The starting design is a 118-residue nanobody that sits with all three of its binding loops, the CDRs, against a putative enzyme.

Target sequence: MAAGFNEHLGFTITDSGPERVAATVVLGPEHHQPFGIVHGGVYCAIVETLASIGGSEYWTGPGRTVVGVNNNTDFLRAVSEGTLSAEALPIHRGRTQQLWAVTLTGEDGKLVARGQVRLANLERPTS

Starting nanobody: QVQLVESGGGLVRPGGSLRLSCAASGSVLLINLMGWYRQAPGKQRELVARISKGGDTEYADSVKGRFTISRDNAKNAVYLQMNSLKPEDTAVYYCNAEEVYFGGKQYWGQGTQVTVSS

Folding the sequences together gives this model.
């Protein structure tokens, strides 16, 4: 079950694993900022989510979780609607940290946004 | 929705071996952890072994060295090789699968009976 903020983003995962995460996002009025284009924060949220999924695919086990540390996302084209394709690929995966790159492209194949997310690998005692 | 189908249970003598299989079908893209739990009569369900999509494993202390879990990601299937079986391993064995990230939703099979007796 999708929960909370991620459900409101309206994306569909099409591939998931420690080497790649892919999704589509259908954009519309619910994603708009006051002047009618997609809010830049929406791209940040998509980038964060896909990186977090990929990082979680890699860093799994009892008491293990992954948290975001930094999200640097560039907004390269204004769009108001349509379907984006999103892809997350690892740059670096270590014992304590990960770095993931995420790209969002429009239906025409052109880049709409891209970001990098640094993640911290955490582990808590299970008992 | 994810469906898990177990097979391979049965009756064996102490010291024998069995191999359990579990295949996942349905919306399997977000399934990362798969494995086996067991429940003996009057006892709580306990972890036996589990394995991630990337191949990382975890075993209960009581089965280390005797049981080996493996996984075929292309088939979305996991296998439990159970060697040197003891009467204490008698239980219903349940396949389990867990989704990554989105709240850790878990899925369970119907269970397969393993009985170890002389």

Every structure and outcome here is computed, and none comes from a binding experiment. Residues are numbered sequentially along each chain, without an antibody numbering scheme.

In CDR1, L29 rests on a target strand at T14, while N32 hydrogen-bonds to target E57. From CDR2, K53 forms a salt bridge with that same glutamate and a hydrogen bond to the backbone of target S16, and E58 lies against target P62. CDR3 lays V100, Y101 and F102 across a largely helical surface around target I53.

What happens when CDR3 takes V100→R and Y101→S together? The variant ranks far worse than the start. V100 sat against target S56 and E57, and Y101 covered target T49, S52 and I53, but the mutated nanobody cannot be placed reliably. Lost packing along the helix is a plausible cause, though neither mutation can be singled out.

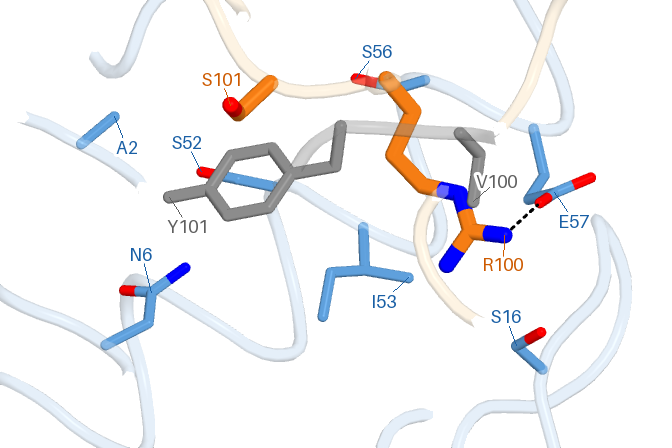
V100→R and Y101→S near target S52, I53, S56 and E57, with old side chains in gray, new ones in orange and target residues in blue. The close-ups each come from a single predicted structure, whose polar contacts are dashed; the description keeps to bonds found in a majority of the models.

How does L33→P in CDR1 fare? Predicted affinity is higher, and this variant becomes the current lead. Leucine and proline both only graze target T60, so direct contact does not explain the gain. Elsewhere, binder K53 picks up packing against target P18, while binder N32 loses its packing against target E57. Proline restricts the backbone and may shift how the loops settle.

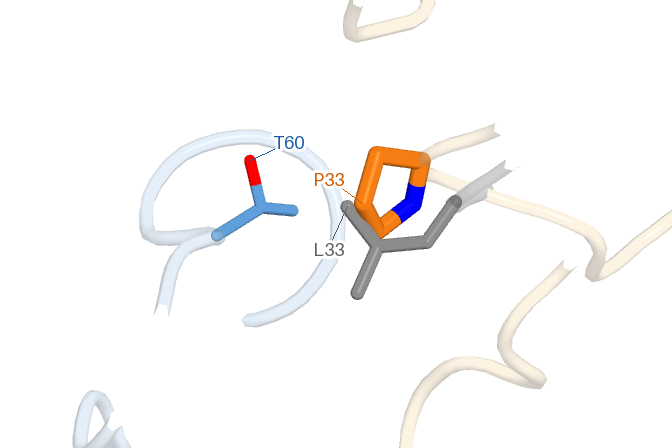
L33→P beside target T60.

What about pairing S52→N in CDR2 with F102→N in CDR3? The pair ranks about level with the current lead and is not kept. Binder S52 hardly reached target T60, whereas asparagine hydrogen-bonds to it. Position 102 gives up its packing on target N6 and I53 and just brushes M1 and A2. The two effects could be small, or they could cancel.

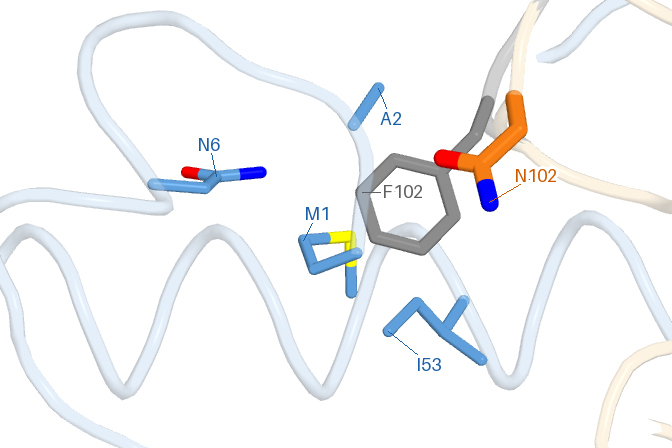
F102→N with target M1, A2, N6 and I53.

What do two serines in CDR3, V100→S and F102→S, do? They leave predicted affinity far lower. S100 keeps valine's contacts with target S56 and E57 and even adds a hydrogen bond to E57. S102 loses target N6 and I53 and only skims M1. The new bond apparently cannot make up for the nonpolar surface removed, perhaps because polar groups must shed water to pair up.

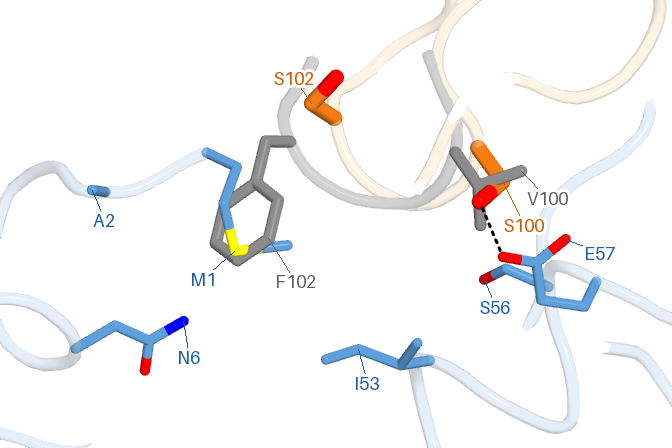
V100→S and F102→S among target N6, I53, S56 and E57.

Does the binder's S52→N make a difference by itself? The ranking is essentially unchanged, so the current lead stays. The longer side chain turns a faint contact with target T60 into a hydrogen bond plus packing, and binder P33 settles against T60 too. These additions at a target loop seem to be worth little on their own.

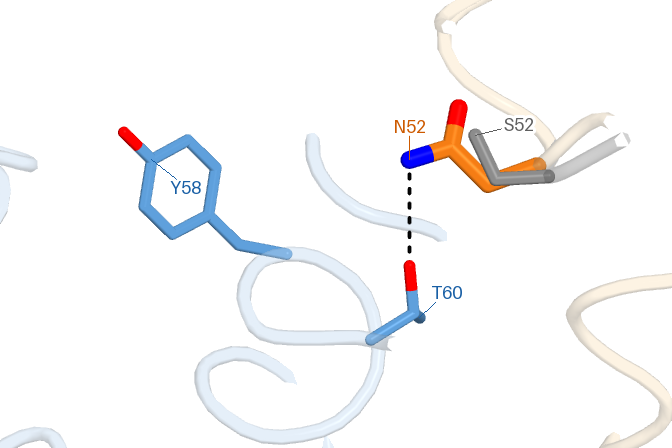
Binder S52→N next to target Y58 and T60.

How does CDR3 respond to V100→P? This variant ranks far worse. Valine lay against target S56 and E57, and with proline no dependable binding arrangement emerges. Proline is also small and nonpolar, but it lacks a backbone NH and limits backbone angles, so it may distort the loop that presents Y101.

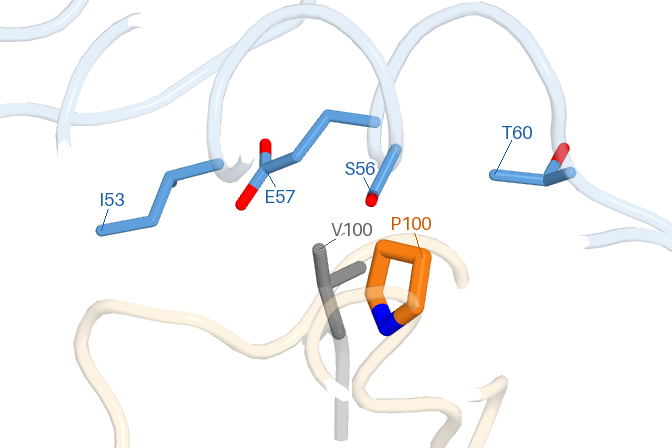
V100→P with target I53, S56, E57 and T60.

What comes of L29→I in CDR1? Predicted affinity stays about the same, and the mutation is not carried forward. Leucine lies along target I13 and T14, and isoleucine keeps both while also reaching D15. This strand seems equally content with either of these same-sized aliphatic side chains.

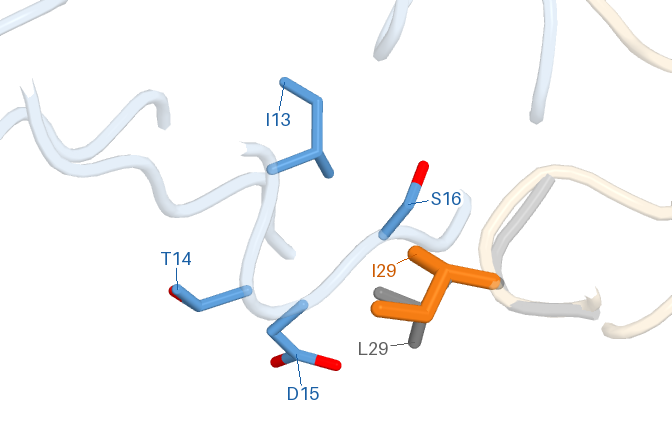
L29→I along target I13, T14, D15 and S16.

What if CDR2 gains a tryptophan through G54→W? The result ranks far worse than the current lead. Glycine made only glancing contact with target P18, and the tryptophan variant has no trustworthy placement on the target. Its large, rigid ring system may be more than the space can hold.

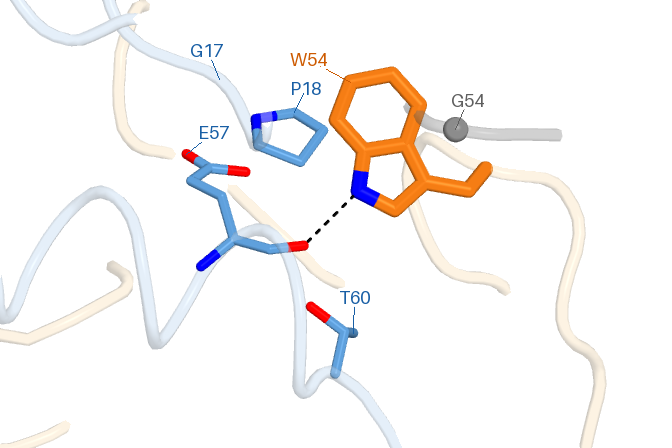
G54→W near target G17, P18, E57 and T60.

How does an aromatic ring in CDR1, L29→F, compare? Predicted affinity is far lower. Leucine's packing on target I13 and T14 gives way to a complex too uncertain to read contacts from. Since isoleucine is tolerated, the likely problem is the size or flat shape of phenylalanine.

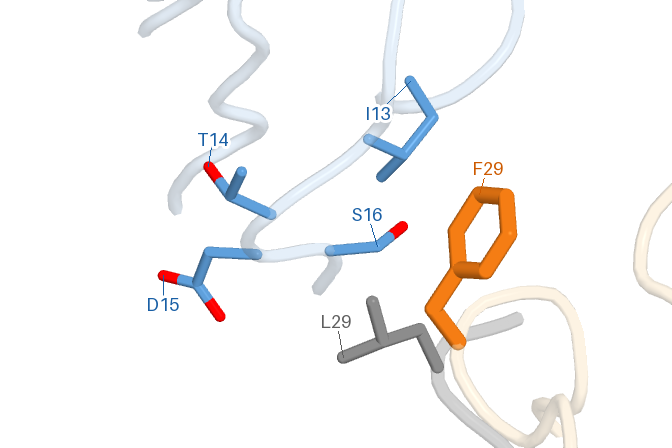
L29→F laid onto the earlier design's pose, with target I13, T14, D15 and S16.

Does it matter which positive residue CDR2 carries, as in R50→K? It does, and lysine ranks worse. In the current lead, arginine rests against target P62, while lysine finds no lasting contact with the target. Charge is preserved, which suggests that arginine's reach and broad, flat guanidinium group are what suit the proline ring.

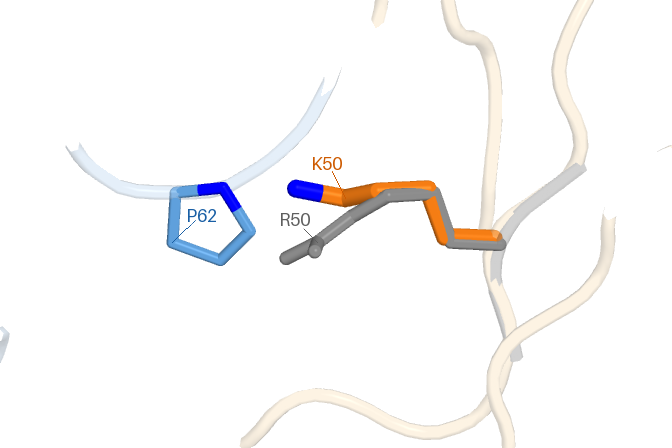
R50→K beside target P62.

What happens when S52→N is combined with G54→L in CDR2? The variant ranks better and becomes the current lead, carrying both mutations along with P33. N52 again hydrogen-bonds to target T60, and binder P33 closes up against that threonine. Where glycine scarcely met target P18, leucine fits against both P18 and Y58, whose rings are natural partners for a nonpolar side chain. Because S52→N alone left the ranking level, leucine probably drives the gain, although it may need the asparagine beside it.

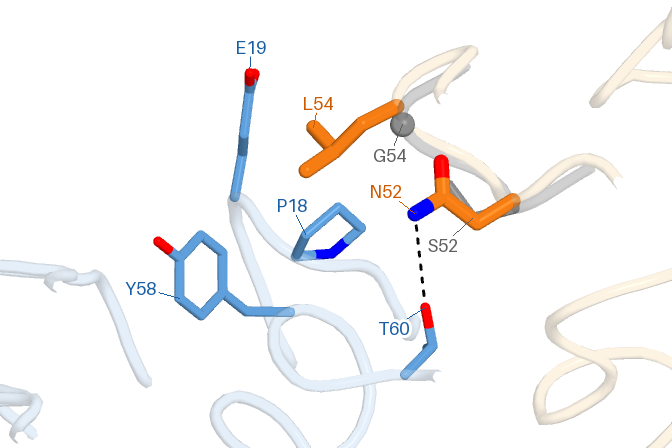
Binder G54→L and S52→N with target P18, E19, Y58 and T60.

How does L29→F behave in this new background? Once again it ranks far worse. Leucine still lies on target I13 and T14 in the current lead, and the phenylalanine variant again cannot be positioned with confidence. The added CDR2 contacts do not appear to offset a poor fit at the strand.

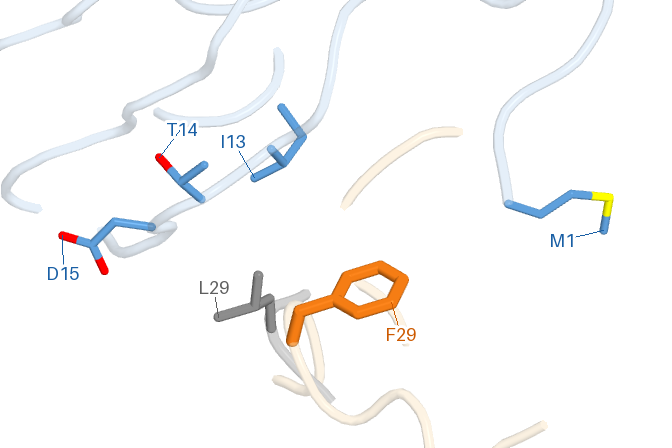
L29→F overlaid on the earlier design's pose, near target M1, I13, T14 and D15.

What is the effect of Y101→N in CDR3? Predicted affinity is lower. Tyrosine spreads over target T49, S52 and I53, whereas asparagine only grazes I53 and S56. A short amide probably cannot replace a broad ring that spans neighboring turns of a helix.

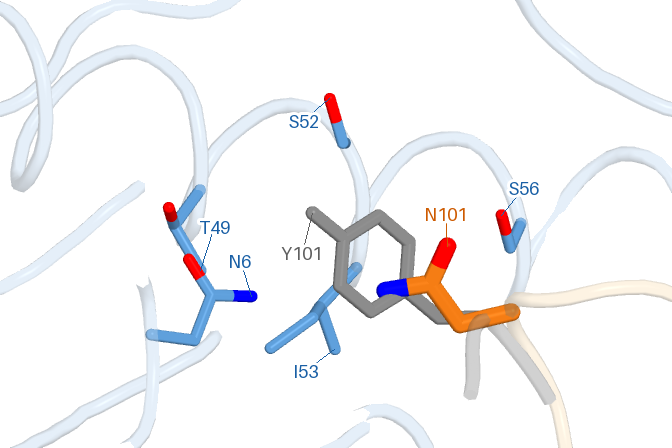
Y101→N facing target T49, S52, I53 and S56.

And if CDR2 takes on a charge with L54→R? That ranks worse, so leucine stays. Arginine retains the packing on target P18 and Y58 and adds a hydrogen bond to the Y58 backbone, so the contacts alone do not explain the drop. One possibility is that partly burying a charge between these rings costs more than the bond returns.

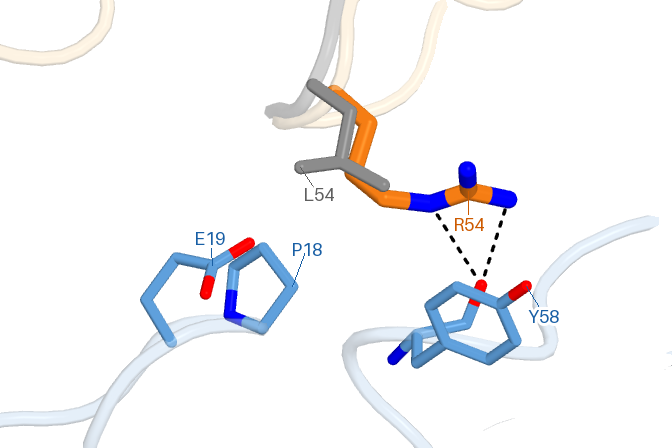
L54→R near target P18, E19 and Y58.

What does F102→S in CDR3 do on its own? Predicted affinity is higher, making this the current lead. In the preceding lead, phenylalanine leans on target M1, A2 and I53, while serine holds no consistent target contact. Lost contacts do not explain a gain, though the ring may have been awkward to accommodate beside the target's N-terminus. The result also points to V100→S as the likelier culprit in the double-serine variant, with the caveat that the backgrounds differ.

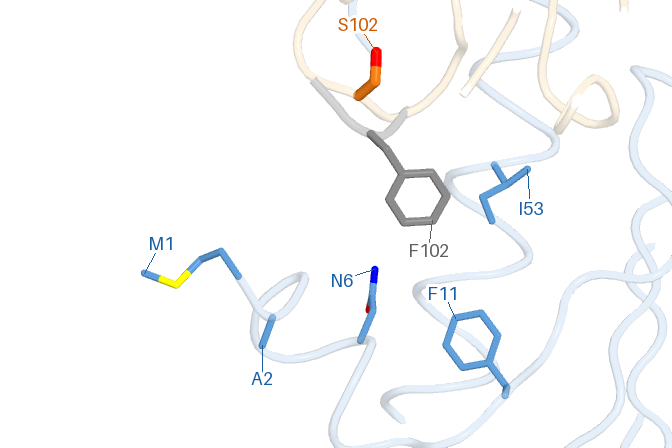
F102→S with target M1, A2, N6, F11 and I53.

The best design overall therefore carries L33→P, S52→N, G54→L and F102→S. It ranks far better than the start, and its interface is predicted with confidence.

Final nanobody: QVQLVESGGGLVRPGGSLRLSCAASGSVLLINPMGWYRQAPGKQRELVARINKLGDTEYADSVKGRFTISRDNAKNAVYLQMNSLKPEDTAVYYCNAEEVYSGGKQYWGQGTQVTVSS

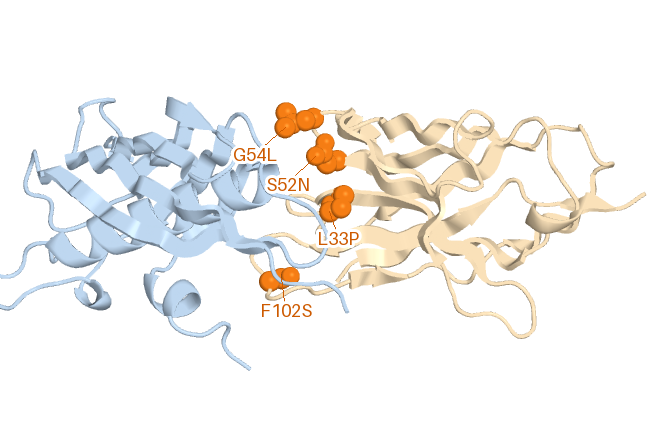
The whole final complex, with the target in pale blue, the binder in pale orange and side chains that differ from the start as orange spheres.

For this target, the predictions favor well-fitted packing around a polar anchor. That anchor is target E57, held by binder N32 and K53 in both the starting and final designs, although neither position is tested by mutation. Along the same helix, the favored binder residues are valine at 100 and a broad tyrosine ring at 101, with a small serine preferred to phenylalanine at 102. Binder position 29 suits leucine or isoleucine against target I13 and T14, and position 54 suits leucine against target P18 and Y58. Near the target loop holding T60 and P62, proline at 33 and arginine at 50 are favored, while asparagine at 52 is compatible but neutral alone.

The predictions argue against phenylalanine at 29, lysine at 50, tryptophan or arginine at 54, proline and probably serine at 100, and a small polar residue at 101. On this surface, they reward side chains of fitting size and shape more reliably than an extra hydrogen bond.